# Side-chain changes in a minibinder against a nucleotidyltransferase

The target was a nucleotidyltransferase from Alphaproteobacteria.

Target sequence: MTTAADPPEAVSPKLPEELRATLRLVGSVMQAASEPWWIIGSAAVALHGAGSIAVADVDVVLSECDAARISARLGLVQARKSPHPRFRSSALVTWNETPLPVEFMAGFHLHDGDGWAPLKPITRLAIVIDSTVLYAPERQEMQEILTRFGRPKDLERRRLLVATRA

Starting binder sequence: MESLEAVKEFIKLALEEAAKGQPSAFTAAYIAVTIMREHAKNEKEKKYYRELIEELIDKYIEIIKKRREKQ

Predicted starting complex, target first:
């Protein structure tokens, strides 16, 4: 018997349980977000159905306002982390009290050869995990983002994403 | 329902352990309840485990908040 008020959950048995638990925690805390936010990186590729991908952490792109809200809600220090030659955030909140580490990145920028360019997805796909709504860039944009990251592991993630049909 | 009360006690104990800064206890509880949901005999029992998972998530977030408030 199914409940009339609650549709069956869109549980994906192909997600490792640590990833699923982490995404549920992220989705729960992001319910109060006032601005668009996205899962990116390997976790987003897994959400698109590439179940063989290894996911070691969960990366979230969000607004500076929502990063401050999350930092305050969870009692975490909002800090700018060590410089990286290709990645930069105006605000970073690291959450390690989760099954997989989570990084909330506001004002996220990539170095694209000649300078720093913002990375803010323009598409937004809703994906339901255990009654929790998550957001990721649509498949095509996710491929473009992975190409912009350009590390060998990002190109492998893109390959896995391309091999997985919508 | 006796087994369901045992599950609630297990979750309580896991959350107490997680409150000591041990997220692995939360992970173990989440996995255990997820397995119970997958082996549920009917949709009523499956709904109960889904609700327990929601409760586990909410309580764990409160635990994290309370730990930080004691700073």
């Amino acid at each position: 018997m199914t409940t009339a008020a609650d549709p069956p959950e869109a549980v994906s048995p192909k997600l490792p349980e640590e990833l699923r638990a982490t995404l549920r925690l992220v989705g729960s805390v992001m319910q109060a977000a006032s601005e668009p936010w996205w899962i990116i990186g390997s976790a987003a590729v897994a959400l698109h159905g590439a179940g063989s991908i290894a996911v070691a952490d969960v990366d979230v792109v969000l607004s500076e306002c929502d990063a401050a809200r999350i930092s305050a809600r969870l009692g975490l220090v909002q800090a700018r982390k060590s410089p990286h030659p290709r990645f930069r955030s105006s605000a970073l909140v690291t959450w390690n009290e989760t099954p997989l580490p989570v990084e909330f990145m506001a004002g996220f920028h990539l170095h694209d050869g000649d300078g720093w360019a913002p990375l803010k997805p323009i598409t937004r796909l809703a994906i339901v995990i255990d009654s929790t709504v998550l957001y990721a860039p649509e498949r095509q944009e996710m491929q473009e983002i992975l190409t912009r990251f350009g590390r060998p592991k990002d190109l492998e993630r893109r390959r896995l994403l391309v091999a997985t049909r919508a | 329902m006796e087994s369901l009360e045992a599950v609630k006690e297990f979750i309580k104990l896991a959350l107490e352990e997680a409150a000591k800064g041990q997220p692995s206890a939360f992970t173990a509880a989440y996995i255990a309840v997820t397995i119970m949901r997958e082996h549920a005999k009917n949709e009523k029992e499956k709904k109960y485990y889904r609700e327990l998972i929601e409760e586990l998530i909410d309580k764990y977030i409160e635990i994290i908040k309370k730990r930080r408030e004691k700073q």

All structures and binding effects described here came from computational prediction, not from laboratory measurement.

## The faces of binder helices 2 and 3

Trial 1 introduced p.Ile57Trp into the starting design, which served as the first template, and predicted affinity was lower. From helix 3, Ile57 had rested against the target's Arg24 and Leu25. The tryptophan variant could not be placed on the target with confidence, so its contacts were unknown. The indole ring was probably too bulky for this spot.

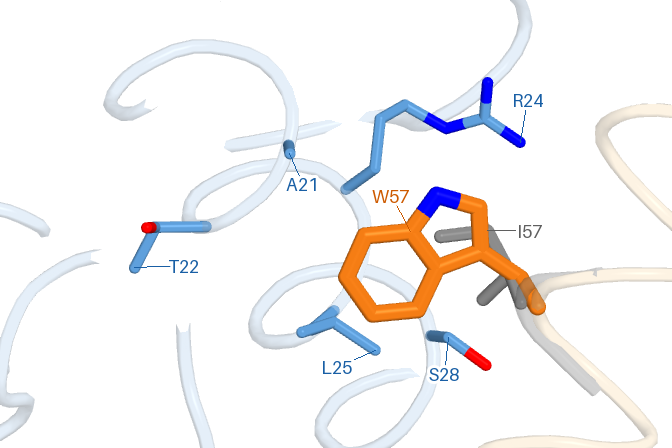
Superimposed view of p.Ile57Trp near target Arg24, Leu25 and Ser28, with the old side chain gray, the new one orange and target residues blue. In every panel, a dashed line is a polar contact in that particular model; only those that persist from model to model count as bonds in the text.

In trial 2, p.Thr27Val was predicted to strengthen binding greatly. Thr27, on helix 2, had lain against target Pro99; valine kept that contact and also reached Glu17 and Ala21. Valine resembles threonine in shape but has a methyl in place of the hydroxyl, which likely suited the nonpolar surfaces of alanine and proline. On helix 3, Ile61 moved from target Val29 to Trp95, Lys65 gained a hydrogen bond to the backbone of target Arg73, and Arg67 lost its salt bridge to target Glu97. This variant became the template.

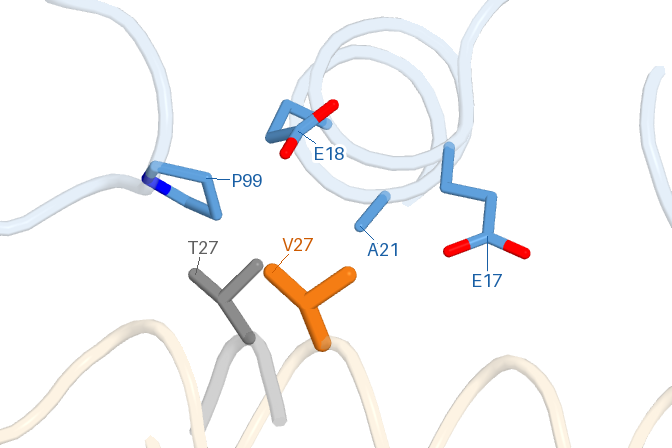
The site of p.Thr27Val, with target Glu17, Glu18, Ala21 and Pro99.

Trial 3 tested p.Lys65His, and the predicted effect was negative. Lys65, on helix 3, had touched target Leu74 while hydrogen bonding to the Arg73 backbone. Histidine retained only the Leu74 contact, perhaps because its shorter, stiffer side chain could not reach the backbone carbonyl. A new salt bridge from binder Arg37 to target Glu9 did not compensate.

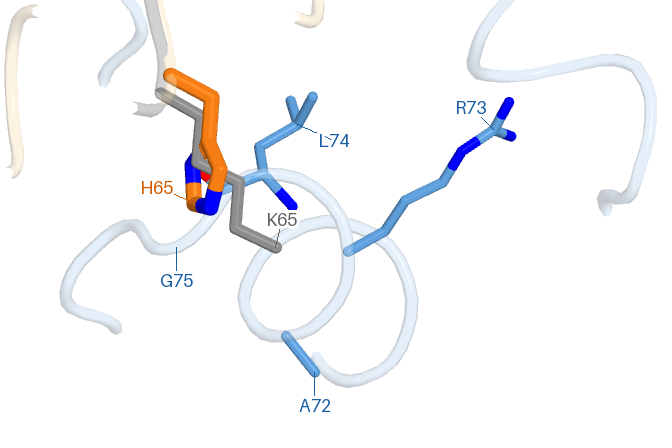
Position 65 in p.Lys65His, beside target Ala72, Arg73, Leu74 and Gly75.

## Charged and aromatic side chains at the interface

The change in trial 4, p.Glu54Arg, was predicted to be severely damaging. Glu54 of helix 3 had formed a salt bridge with target Arg24, whereas the variant had no reliable binding position. Reversing the charge presumably turned attraction into repulsion and brought a larger side chain close to the target's arginine.

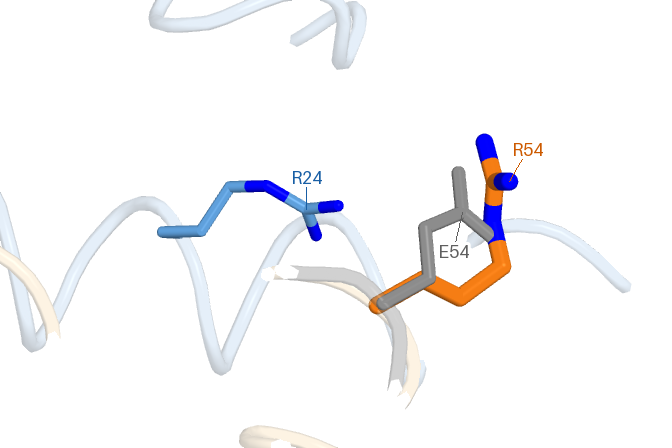
Superimposed view of p.Glu54Arg and target Arg24.

With p.Arg68Ala in trial 5, predicted affinity was much lower. Near the end of helix 3, the template's Arg68 had hydrogen bonded to the backbone of target Leu74 and Gly75, leaned on Leu76 and paired with Glu97. Alanine touched only Arg73, and the binder sat in a different orientation. Arginine combines reach, positive charge and hydrogen-bond donors, and its removal seemed to release an anchor.

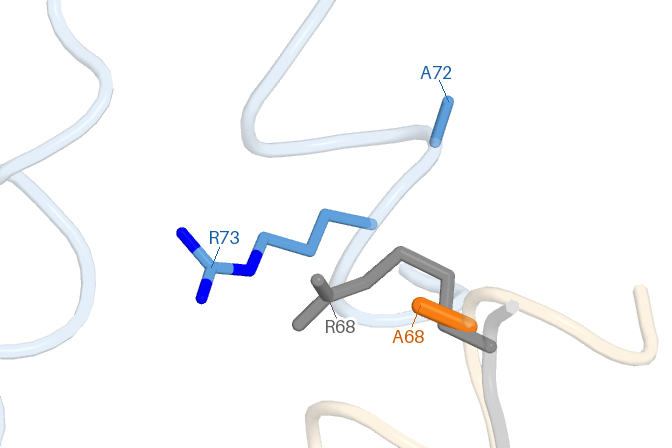
Superimposed view of p.Arg68Ala with target Ala72 and Arg73.

Trial 6 brought p.Tyr60Trp, which was predicted to weaken binding sharply. Tyr60, on helix 3, had covered target Leu25 and hydrogen bonded to the Glu97 backbone. Tryptophan still met Leu25 but lacked the hydrogen bond, and neighbouring Ile61 slipped off Leu25 and met target Leu74. The larger ring, with its donor in a different place, apparently could not reproduce tyrosine's geometry.

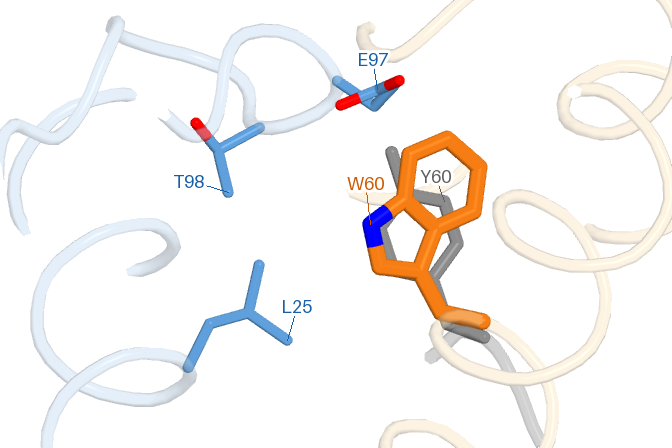
The site of p.Tyr60Trp, with target Leu25, Glu97 and Thr98.

For p.Tyr30Phe, in trial 7, the predicted effect was strongly negative. Tyr30 of helix 2 had stretched across target Arg20, Ala21, Arg24 and Asp130, hydrogen bonding to the aspartate. Phenylalanine held only Ala21 and Arg24. The binder also lost the contact of Phe26 with target Pro99 and the salt bridge of Arg37 with Asp130. Since only a hydroxyl was removed, that group probably helped to seat the ring and its helix.

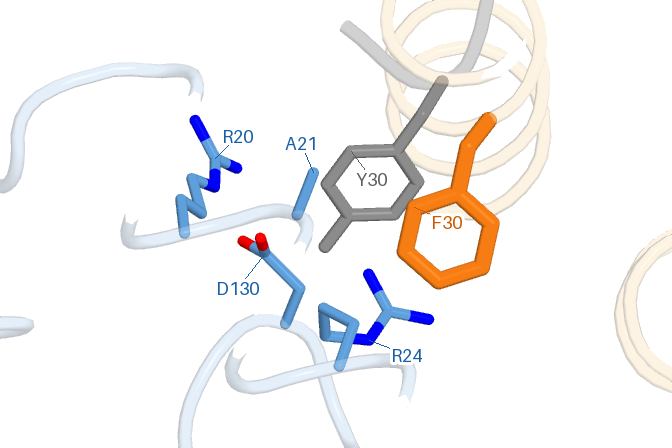
Position 30 in p.Tyr30Phe, among target Arg20, Ala21, Arg24 and Asp130.

## The target's Arg24 helix and nearby loops

In trial 8, p.Ile57Val was predicted to be advantageous. The smaller valine touched target Arg24 and Leu25, just as isoleucine had. Elsewhere, binder Arg50 came to rest on target Ser131 and Asp58 hydrogen bonded to target Ser28, while Glu54 gave up its salt bridge with Arg24. Taken with the tryptophan result, this suggested a tight space where less bulk let helix 3 settle better. It also implied that the Glu54 bridge was dispensable, making repulsion or crowding the likelier problem in trial 4. The new template carried Val27 and Val57.

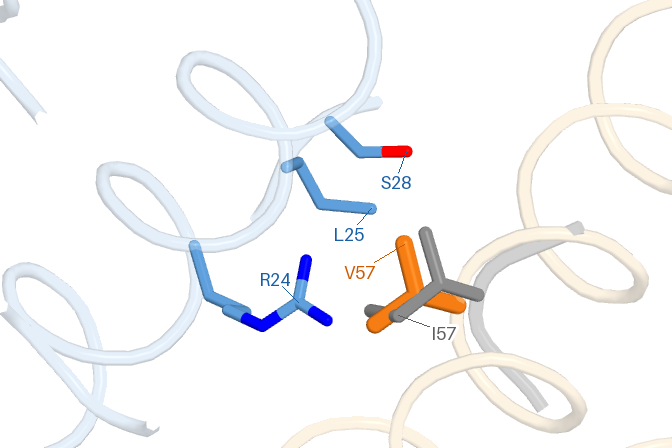
The site of p.Ile57Val, with target Arg24, Leu25 and Ser28.

Trial 9 made the change p.Pro23Gly, and predicted affinity was lower. Pro23, on helix 2, had only grazed target Glu97 and Pro99. Glycine still brushed Glu97, but the binder adopted another orientation. Such faint contacts explained little; exchanging a rigid residue for a very flexible one may have loosened the start of the helix.

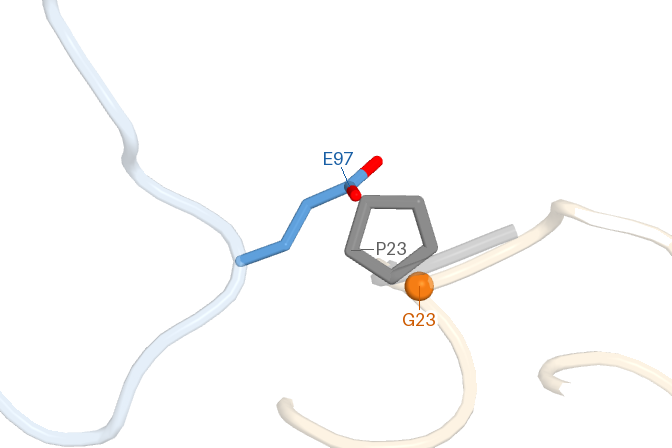
Superimposed view of p.Pro23Gly and target Glu97.

Trial 10 repeated p.Arg68Ala on the new template, where it was predicted to be highly damaging. The hydrogen bonds to the target's Leu74 and Gly75 backbone, the Leu76 contact and the Glu97 salt bridge all disappeared. Alanine scarcely reached target Arg73, and the binder again docked differently. Agreement between the two templates supported an anchoring role for Arg68.

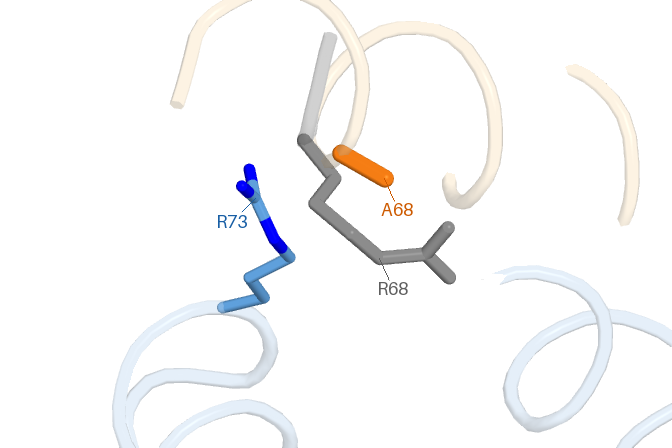
Superimposed view of p.Arg68Ala and target Arg73.

Trial 11 returned to p.Tyr30Phe, which was predicted to weaken binding, though less than before. This time phenylalanine kept the ring's contacts with target Arg20, Ala21, Arg24 and Asp130, losing only the hydrogen bond. Nearby contacts reshuffled: binder Phe26 gained target Ala21, Val27 lost it, and Asp58 parted from target Ser28. With the ring's packing preserved, the comparison pointed more directly to the value of the hydroxyl.

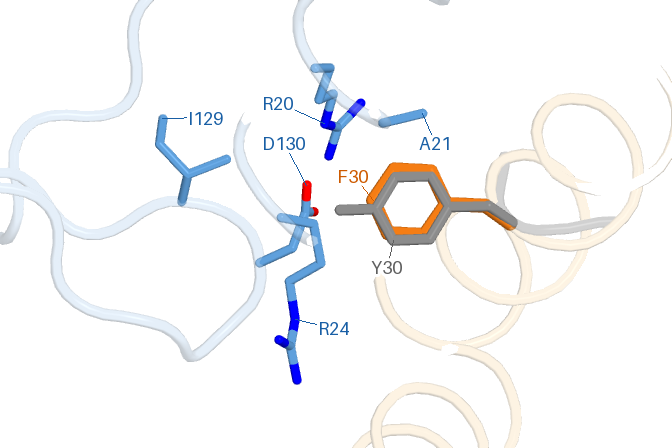
Position 30 in p.Tyr30Phe, among target Arg20, Ala21, Arg24, Ile129 and Asp130.

## Along binder helix 2

In trial 12, p.Ala32Leu was predicted to be tolerated, with little difference from the template. Neither residue made lasting contact with the target, so the added hydrophobic bulk presumably had nothing there to bind or obstruct. The template kept Ala32.

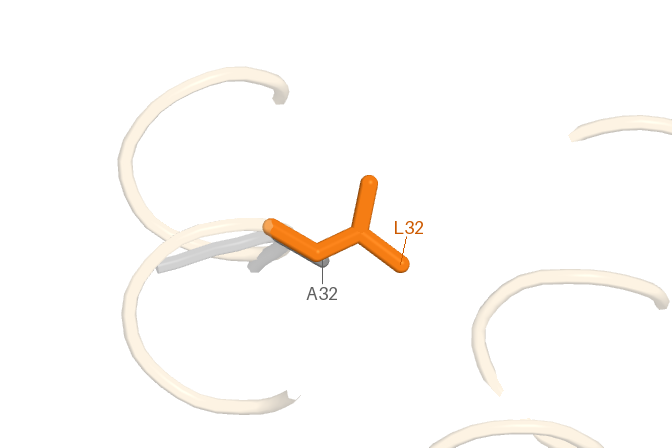
The site of p.Ala32Leu, with no target residue near enough to be drawn.

The predicted effect of p.Thr34Asp in trial 13 was about neutral. Thr34 had lightly touched target Arg20 and Asp130. Aspartate formed a salt bridge with Arg20, but it also sat near the like-charged Asp130, and binder Glu38 lost its own bridge to Arg20. The gain and the costs plausibly cancelled, and the change was not carried forward.

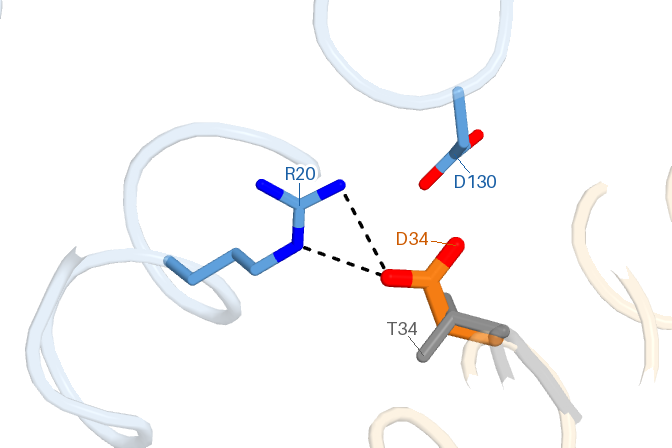
Position 34 in p.Thr34Asp, with target Arg20 and Asp130.

Trial 14 examined p.Phe26Leu, for which predicted affinity was far lower. Phe26 had lain against both target Leu25 and Pro99, and the leucine variant yielded no trustworthy arrangement of the complex. Hydrophobic character alone appeared insufficient: the broad, flat ring was probably needed to span the target's helix and loop.

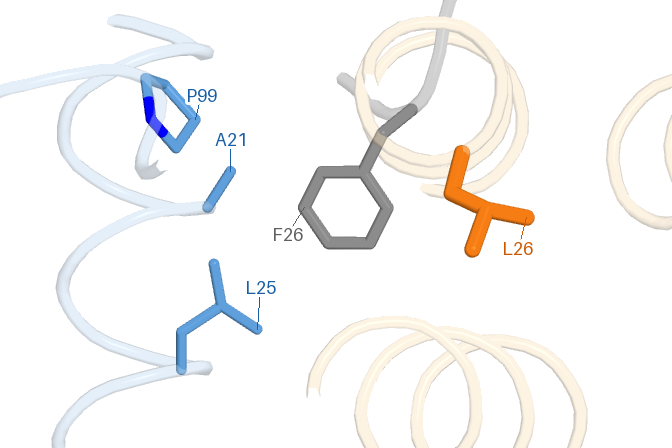
The site of p.Phe26Leu, with target Ala21, Leu25 and Pro99.

In trial 15, p.Val27Asp was predicted to weaken binding substantially. Val27 had nestled among target Glu17, Ala21 and Pro99. Aspartate instead formed a salt bridge with target Arg24 as the binder shifted, pulling Phe26 off Pro99 and Tyr30 off Arg20 and Ala21. A carboxylate was likely unwelcome on a largely nonpolar patch beside a glutamate. The order of valine, threonine and aspartate fitted a preference for low polarity, and the new salt bridge did not make up for the displaced packing.

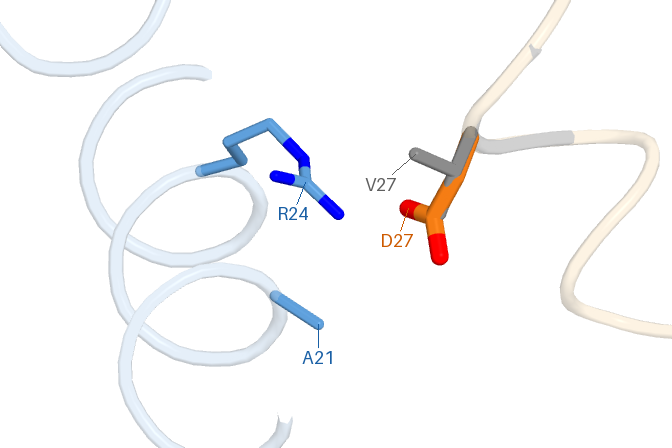
Superimposed view of p.Val27Asp with target Ala21 and Arg24.

With p.Arg37Ala in trial 16, predicted affinity was essentially unchanged. Arg37 had hydrogen bonded to target Ser131, and alanine made no persistent contact. A bond from a flexible side chain at the rim may add little, because water can satisfy both partners. The template retained Arg37.

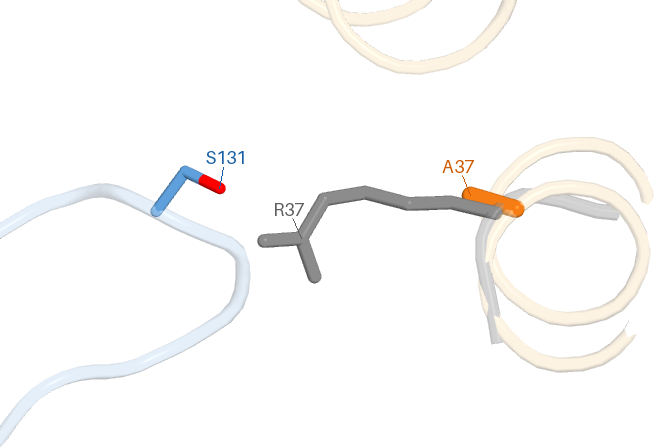
Position 37 in p.Arg37Ala, with target Ser131.

The change in trial 17, p.Tyr30Leu, had a large negative predicted effect. Tyrosine's broad packing and its hydrogen bond to target Asp130 gave way to a hydrogen bond from the leucine backbone to target Arg24. The binder slid, taking Phe26 and Val27 away from target Pro99, and a new salt bridge between binder Glu54 and target Arg73 did not offset the loss. On this template leucine fared worse than phenylalanine, suggesting that both ring and hydroxyl contributed.

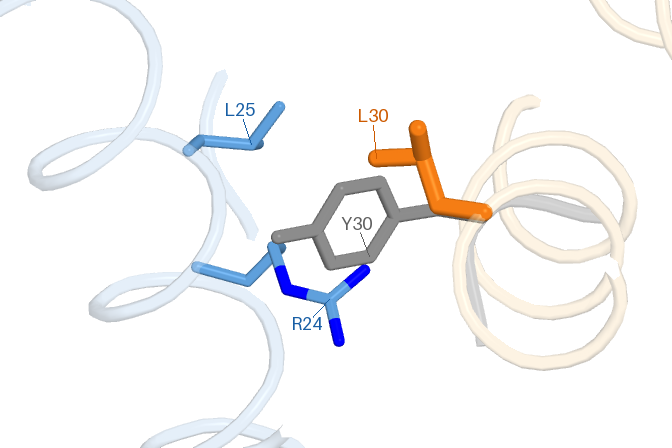
Superimposed view of p.Tyr30Leu with target Arg24 and Leu25.

In trial 18, p.Glu38Lys was predicted to be tolerated, without a clear gain or loss. Glu38 had paired with target Arg20, whereas lysine formed no stable contact. Unlike the charge reversal at position 54, this one probably left the side chain room to turn toward solvent. The template stayed as it was.

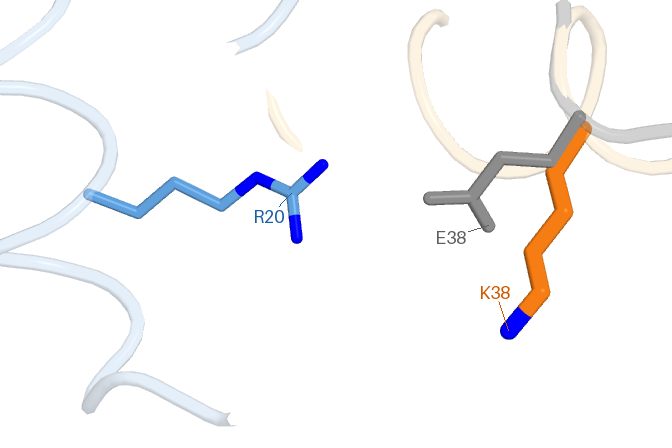
The site of p.Glu38Lys, with target Arg20.

## The interface as a whole

The best design was the template from trial 8, carrying p.Thr27Val + p.Ile57Val. Its predicted affinity was much higher than that of the starting design, and its interface was modelled with confidence.

Final binder sequence: MESLEAVKEFIKLALEEAAKGQPSAFVAAYIAVTIMREHAKNEKEKKYYRELIEELVDKYIEIIKKRREKQ

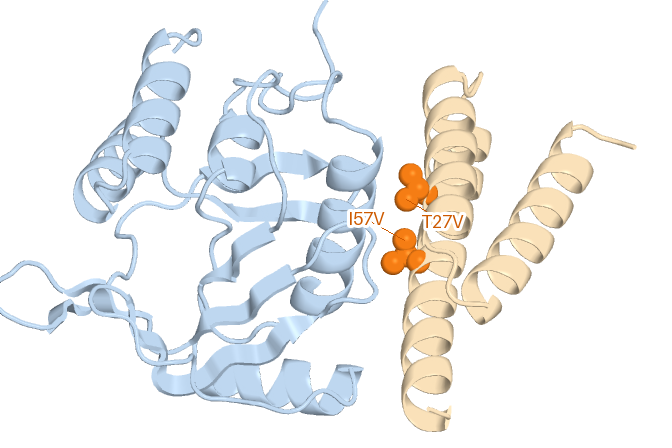
The whole final complex, with the target pale blue, the binder pale orange and the side chains changed from the start as orange spheres.

For this target, the predictions favored aromatic rings supported by compact nonpolar side chains. On binder helix 2, that meant phenylalanine at position 26 across target Leu25 and Pro99, valine at 27 against Ala21 and Pro99, and tyrosine at 30 reaching Asp130. On helix 3, it meant valine at 57 against target Arg24 and Leu25, and tyrosine at 60 reaching the Glu97 backbone. Long basic side chains, Lys65 and especially Arg68, were favored for holding the target backbone from Arg73 to Gly75. Proline was preferred to glycine at binder position 23, while positions 32, 34, 37 and 38 accepted the changes tried without benefit.

The predictions argued against tryptophan at binder positions 57 and 60, aspartate at 27, arginine at 54, leucine at 26 or 30, removal of the Tyr30 hydroxyl, and shorter side chains at 65 or 68. They favored preserving close packing and well-placed hydrogen bonds over adding salt bridges at the rim.